# Side-chain changes in a minibinder against SigW

The target was the ECF RNA polymerase sigma factor SigW from Paenibacillus. All structures and binding effects described here were predicted, and none was measured.

Target sequence: MEYLKQMVAVNEASTVLSDLMESFGQDVWNYAFFLTKRKDAADDISQDVFLRAFKHWNDFQGRSSVKTWLFTITRNLSLNYLKSPFMTRVSLTGWITSKQTEPSAETEFMDAAAVSQIWKYVMELPPKYREVLILESHYQLPRKEMAELLGISEGTIKSRLHRARARMEKMLKGEDVQ

Starting minibinder, 76 residues: GGMSAEEFVREAYEEKRREFPGASDRKILLEVMKDVFARFGLLLLLADSEEEEEEIEERLRAYLKVITRRWWRARR

Predicted starting complex, target first:
Amino acid sequence: MEYLKQMVAVNEASTVLSDLMESFGQDVWNYAFFLTKRKDAADDISQDVFLRAFKHWNDFQGRSSVKTWLFTITRNLSLNYLKSPFMTRVSLTGWITSKQTEPSAETEFMDAAAVSQIWKYVMELPPKYREVLILESHYQLPRKEMAELLGISEGTIKSRLHRARARMEKMLKGEDVQ
Amino acid sequence: GGMSAEEFVREAYEEKRREFPGASDRKILLEVMKDVFARFGLLLLLADSEEEEEEIEERLRAYLKVITRRWWRARR
């Protein structure tokens, strides 16, 4: 009886993960690409996100939304990727430009998400301001869930959003941004 | 085994296409992904060691790599 319940749980998890890929796969890939700026990394990370989600689906207790849960995994894997010895060695040898260079990879993301010039200005923001702005405005995460994802207080998020918007306003008006 | 992840996914796709001839490419690939997760999930359930689990996960990751790359390139 216990064994049969485990087999049923595996089949349920596989169906759930197929549904999650359909619903959130693009968002997960885009967030990984936003963080790593590499198509190959976004591909690998998104695969690992759904593998980990599959393995831990039965442990997910619904304390956050499924989207925020997936983004937490995505962010953790993306930051680990950026700090890996492989990434450091590849950067030093120049393999990034030769091995994973597709002319349209970064351009395709920017074209799809930034038909407007607003994305150009967002990418010029300091990373901490850029991330809170994108999570709220593009991905529409609630501030409480952003706080859990980023490991900062809601007050810090509010302050960063305020500063991000002020910097965006200055850039849109052609003013020098500090 | 002897079949590459690319060959496996191609054959699984064609089988699902015969089952659901009118479905979109993305829908077919999601059905393939569901079957792959179910198969390897059962293998992970039966695994006897961390080494065996890692080997099963490495194989699963290879198949997912092919499926997801095709899913991104597919049109609705």

The starting design, which served as the first lead, laid its second and third helices against a helical face of SigW. From helix 2, binder Leu30, Met33, Lys34 and Phe37 covered the target stretch from Ser14 to Glu22, while binder Leu42 met target Met7 and Val10. From helix 3, binder Thr68, Trp71 and Trp72 gathered around target Met21. Binder Lys27, Glu57 and Arg61 formed salt bridges with target Glu22, Lys55 and Asp48, respectively.

## 1. Leu42 to Phe and Lys65 to Tyr

Changing binder Leu42 to Phe and Lys65 to Tyr gave a poorer predicted binder than the starting design. Phe42 kept target Met7 and Val10 and added Asn11, while Tyr65 lay against target Gln47 as the lysine had. Binder Thr68 lost its hydrogen bond to that glutamine. The rings may have fitted less comfortably, but neither could be blamed alone.

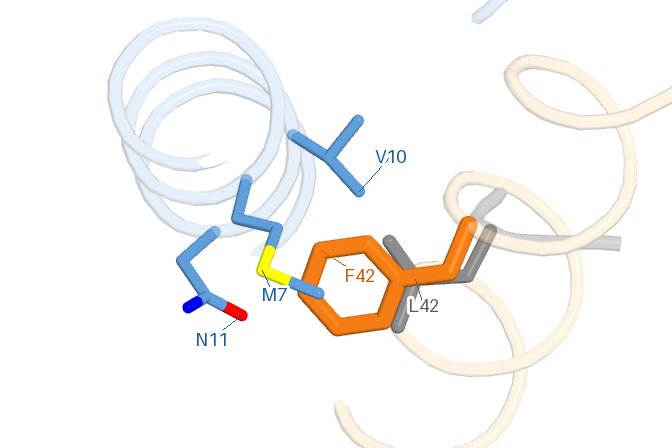
Binder Leu42 (gray) to Phe (orange), with target Met7, Val10 and Asn11 in blue. Each close-up shows one of several predicted models, with close polar atoms joined by dashes; the text follows the consensus of the predictions, so the two can differ.

## 2. Lys65 to Arg

Binder Lys65 to Arg, in helix 3, left predicted binding about the same. Both long, positive side chains rested on target Gln47, so the guanidinium group apparently offered nothing extra. The lysine stayed.

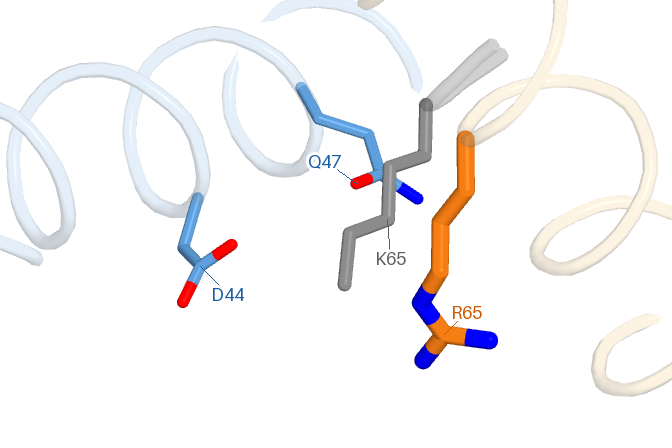
Binder Lys65 to Arg, with target Asp44 and Gln47.

## 3. Lys27 to Tyr and Lys34 to Ala

Together, binder Lys27 to Tyr and Lys34 to Ala were predicted to weaken binding. Lys27 had paired with target Glu22, and Lys34 had lain across target Ser14, Thr15 and Ser18. The mutant could not be placed reliably on SigW. Losing the charge pair, the long side chain or both may have undermined helix 2's hold.

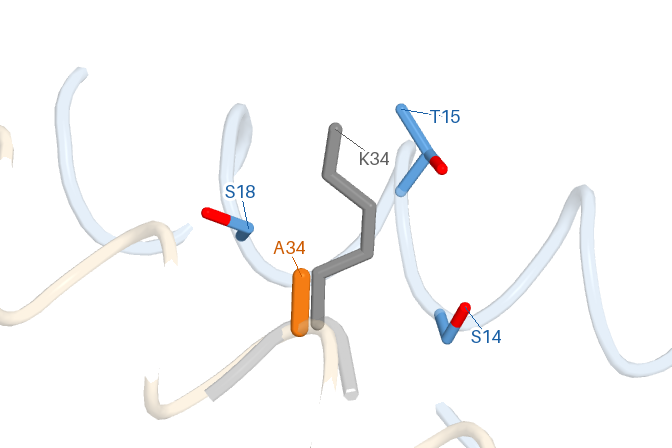
Binder Lys34 to Ala, with target Ser14, Thr15 and Ser18.

## 4. Leu30 to Arg

Binder Leu30 to Arg, in helix 2, was a predicted loss. Leucine had touched target Met21 and Glu22 and made a backbone hydrogen bond to Ser18. Arginine gained a salt bridge with Glu22 but gave up the other two partners, and binder Thr68 also came away from target Met21. An exposed charge pair was probably a poor trade for nonpolar packing.

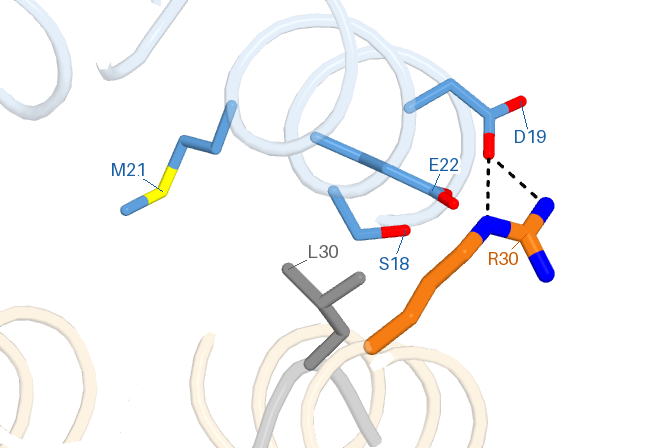
Binder Leu30 to Arg, with target Ser18, Asp19, Met21 and Glu22.

## 5. Leu64 to Met

Changing binder Leu64 to Met made no clear difference to predicted binding. Leucine had only grazed target Gln47 and Leu51, whereas methionine settled against Leu51. Farther along helix 3, binder Thr68 lost its packing and hydrogen bond with target Gln47. Gains and losses may have cancelled, and the change was not kept.

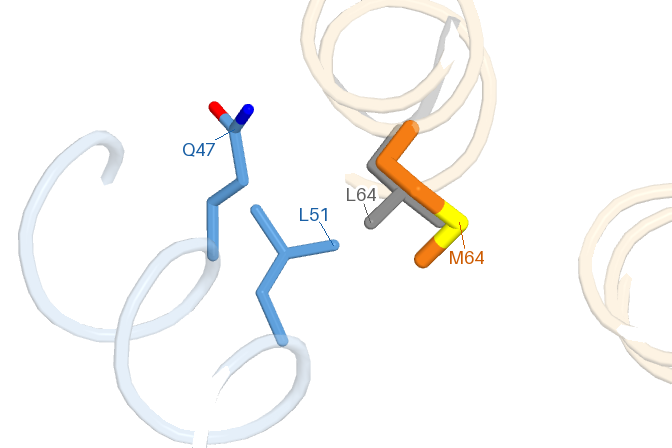
Binder Leu64 to Met, with target Gln47 and Leu51.

## 6. Thr68 to Asn

With binder Thr68 changed to Asn, the mutant was predicted to bind more weakly. Threonine had sat against target Met21 and Gln47, hydrogen bonding to the latter; asparagine yielded no dependable bound arrangement. That bond had vanished without cost in mutant 5, so threonine's branched shape and methyl group seemed likelier to matter.

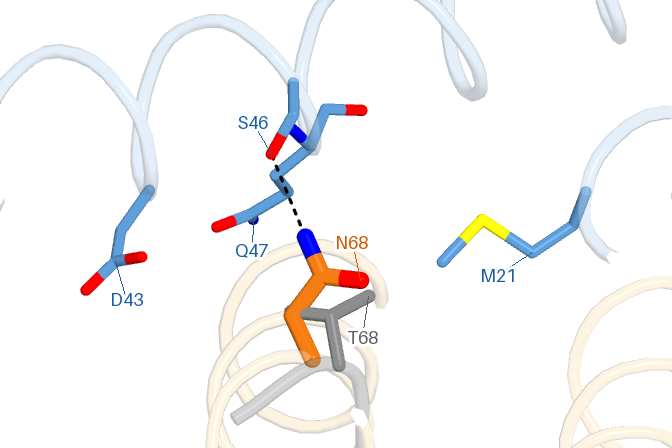
Binder Thr68 to Asn, with target Met21, Asp43, Ser46 and Gln47.

## 7. Arg75 to Pro

Binder Arg75 to Pro was about neutral for predicted binding. Neither residue made a lasting target contact from this loop near the chain's end. Binder Thr68 let go of target Gln47, and binder Met33 of target Ser18, without evident penalty. The arginine was retained.

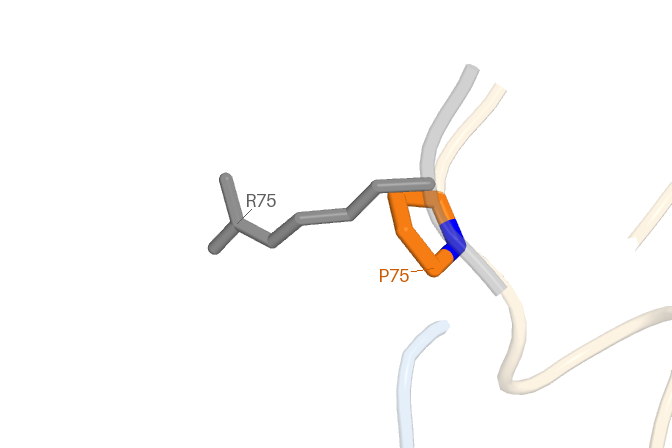
Binder Arg75 to Pro, with no target residue near enough to draw.

## 8. Arg73 to Gln

Predicted binding held roughly level when binder Arg73 was changed to Gln. The change removed a positive charge in helix 3 that had stood close to target Lys39, and glutamine found no regular partner. Any repulsion had probably been mild, and the starting design remained the current lead.

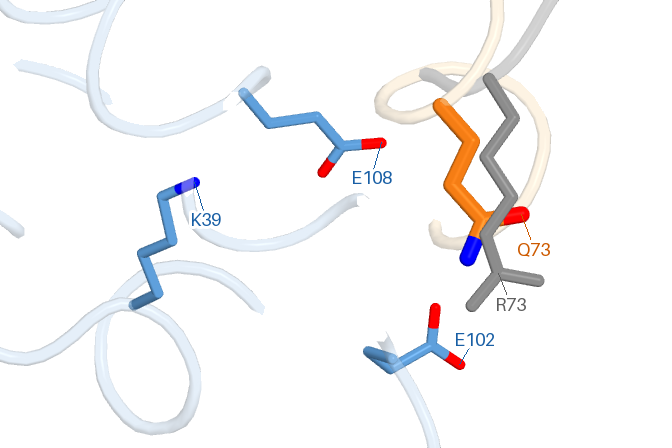
Binder Arg73 to Gln, with target Lys39, Glu102 and Glu108.

## 9. Leu30 to Ile and Lys34 to Trp

Binder Leu30 to Ile with Lys34 to Trp produced a poorer predicted binder. The original pair had covered target Ser14, Thr15, Ser18, Met21 and Glu22, but the mutant's placement was too uncertain to assign contacts. Isoleucine's branching near the backbone or tryptophan's bulk over small polar residues may have spoiled the fit.

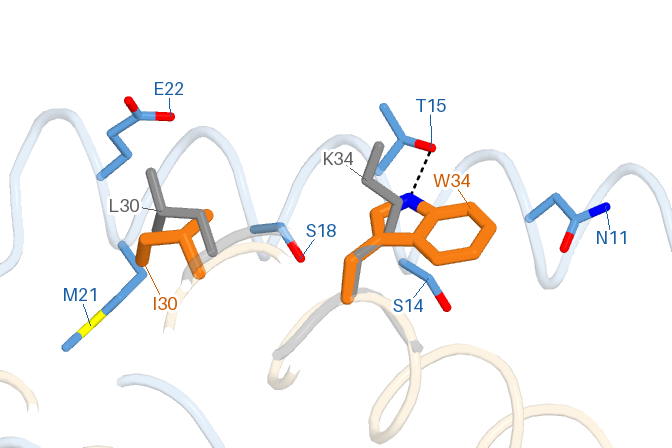
Binder Leu30 to Ile and Lys34 to Trp, with target Asn11, Ser14, Thr15, Ser18, Met21 and Glu22.

## 10. Met33 to Phe and Lys34 to Arg

Binder Met33 to Phe with Lys34 to Arg produced a better predicted binder. Phe33 kept methionine's contacts with target Ser18 and Met21 and also reached Leu17 and Phe50. Arg34 stayed on target Ser14 and Thr15 but left Ser18. Nearby, binder Phe37 traded target Leu17 for Phe50 and Leu51.

Fuller coverage of this hydrophobic patch was a plausible cause, although neither change was tested alone. Both were carried forward in the new lead.

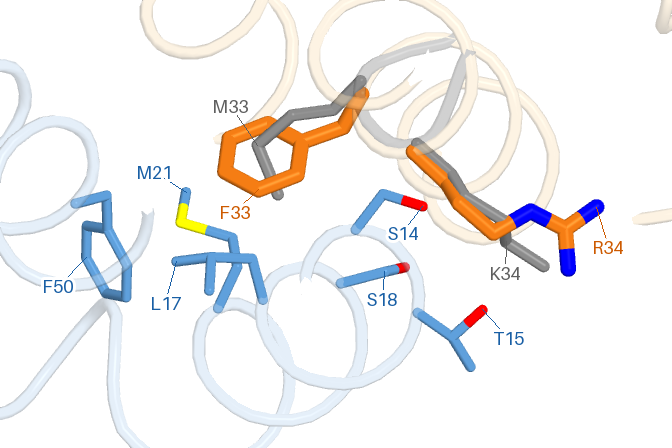
Binder Met33 to Phe and Lys34 to Arg, with target Ser14, Thr15, Leu17, Ser18, Met21 and Phe50.

## 11. Trp72 to Ser

Binder Trp72 to Ser was predicted to weaken binding relative to the current lead. Near the end of helix 3, the indole had spread over target Met21, Gly25, Gln26 and Trp29. Serine merely brushed target Gln26, Trp29 and Asp43, probably leaving too much surface uncovered. A new hydrogen bond from binder Arg26 to target Gln26 did not compensate.

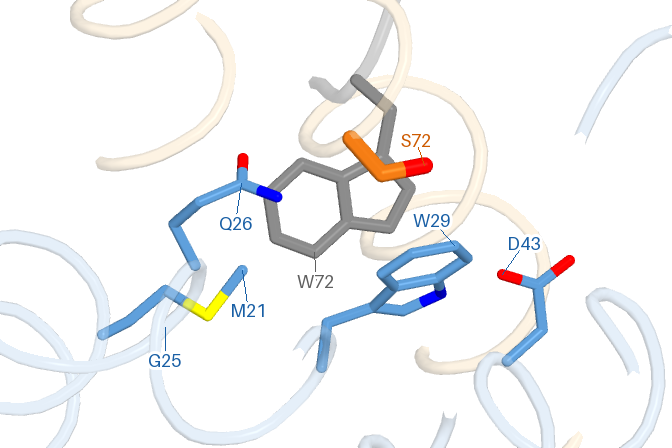
Binder Trp72 to Ser, with target Met21, Gly25, Gln26, Trp29 and Asp43.

## 12. Trp72 to Tyr

With binder Trp72 changed to Tyr, the mutant was predicted to bind more tightly. Tyrosine preserved tryptophan's packing partners, added target Ser46 and hydrogen bonded to the backbone of target Gly25. Together with the serine result, this suggested that the site rewarded an aromatic ring, especially one holding a hydroxyl within reach of the backbone. Tyr72 joined the current lead.

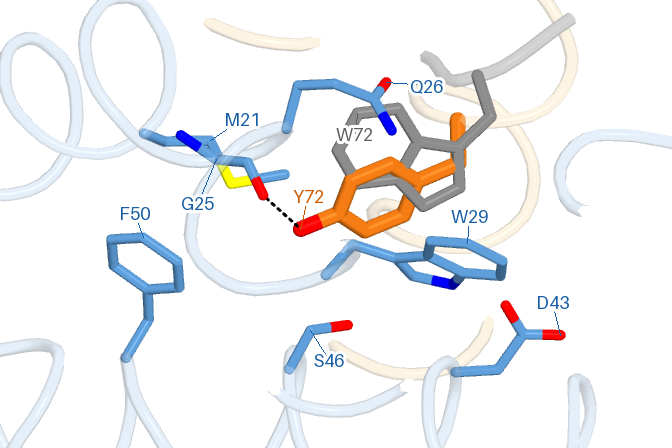
Binder Trp72 to Tyr, with target Met21, Gly25, Gln26, Trp29, Asp43, Ser46 and Phe50.

## 13. Phe37 to His and Ala38 to Lys

Changing binder Phe37 to His and Ala38 to Lys brought a predicted loss. His37 retained target Ser14 and Phe54 but lost Phe50 and Leu51. Lys38 hydrogen bonded to target Asn11, which alanine had scarcely reached. A polar ring may have suited the hydrophobic patch poorly, though the lysine could also have contributed.

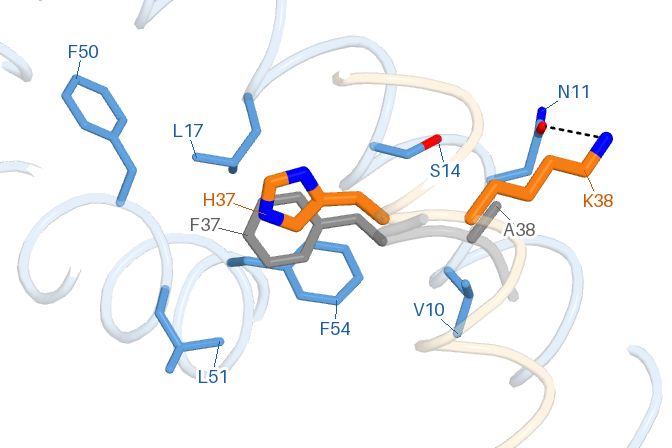
Binder Phe37 to His and Ala38 to Lys, with target Val10, Asn11, Ser14, Leu17, Phe50, Leu51 and Phe54.

## 14. Phe37 to Leu

Changing binder Phe37 to Leu brought a predicted gain. Leucine kept target Ser14 and Phe54 and exchanged Phe50 and Leu51 for Leu17; binder Phe33 also lost target Phe50. Histidine had shed the same partners at position 37, so their loss alone did not explain either outcome. A smaller side chain that remained nonpolar may have fitted better beside binder Phe33. Leu37 was carried forward.

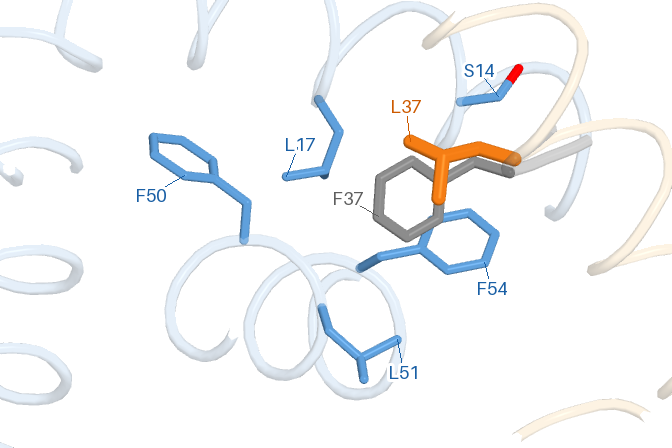
Binder Phe37 to Leu, with target Ser14, Leu17, Phe50, Leu51 and Phe54.

## 15. Phe40 to Tyr

Binder Phe40 to Tyr left predicted binding essentially unchanged. Neither ring consistently engaged SigW from this helix 2 position, so the hydroxyl apparently had little to offer. Binder Leu37 slipped off target Leu17, and the change was not adopted.

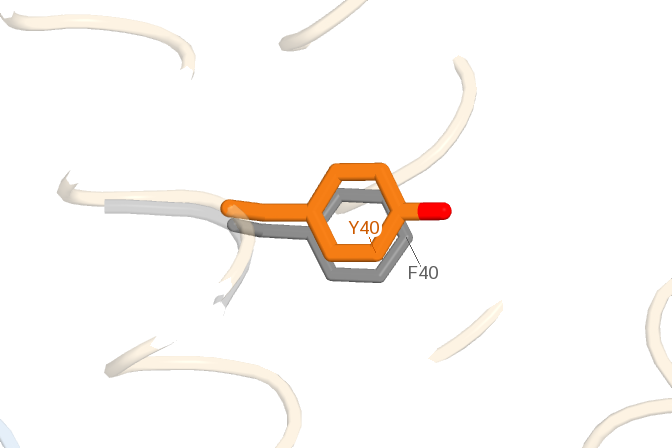
Binder Phe40 to Tyr, with no target residue close enough to show.

## 16. Ala38 to Met

The binder Ala38 to Met mutant roughly matched the current lead in predicted binding. Methionine rested on target Val10 and Asn11, which alanine had only skimmed. The added packing may have been offset by the cost of ordering a flexible side chain. Alanine stayed.

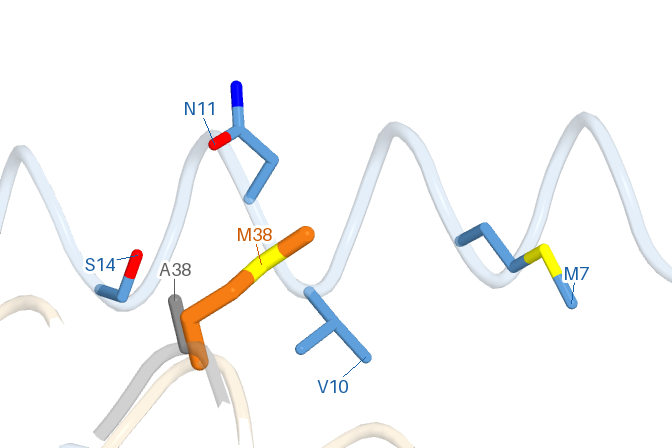
Binder Ala38 to Met, with target Met7, Val10, Asn11 and Ser14.

## 17. Leu45 to Ile

Binder Leu45 to Ile had no appreciable effect on predicted binding. Isoleucine kept leucine's contacts with target Gln6 and Met7 and added Tyr3 and Val10. The contacts did not reveal why the broader footprint brought no benefit, and the current lead stood.

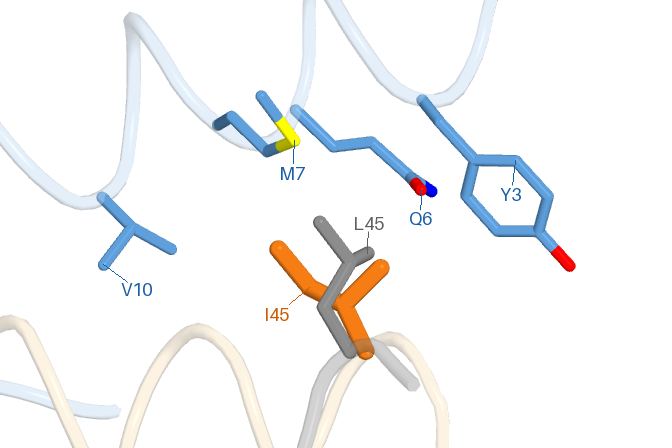
Binder Leu45 to Ile, with target Tyr3, Gln6, Met7 and Val10.

## The final design and the target's preferences

Mutant 14 was the best design overall and a far better predicted binder than the start. It carried Met33 to Phe, Lys34 to Arg, Phe37 to Leu and Trp72 to Tyr, and its interface was modelled with confidence.

Final sequence: GGMSAEEFVREAYEEKRREFPGASDRKILLEVFRDVLARFGLLLLLADSEEEEEEIEERLRAYLKVITRRWYRARR

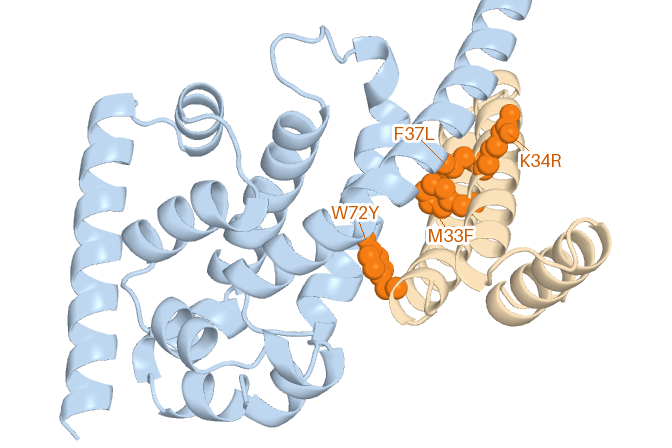
The whole final complex, with the target pale blue, the binder pale orange and side chains that differ from the start as orange spheres.

The predictions favored a nonpolar core on binder helix 2: Leu30, Phe33 and Leu37, which together covered target Leu17, Met21 and Phe54. Beside it they favored a long polar side chain at binder position 34, where arginine hydrogen bonded to target Thr15 in the final model. On helix 3 they preferred threonine over asparagine at position 68, against target Met21, and tyrosine at 72, with its ring on target Trp29 and a hydrogen bond to the Gly25 backbone. Binder Leu60 and Leu64 covered target Leu51, while binder Glu57, Arg61 and Arg69 paired with target Lys55, Asp48 and Asp44, although those salt bridges were never tested directly.

The predictions argued against arginine at binder position 30 and a small residue at 72. Less certainly, because the changes came in pairs, they discouraged alanine or tryptophan at 34, histidine at 37, and aromatic rings at 27, 42 and 65. Extra packing at 38, 45 or 64 made little difference, suggesting that fit in the core mattered more than simply touching more of SigW.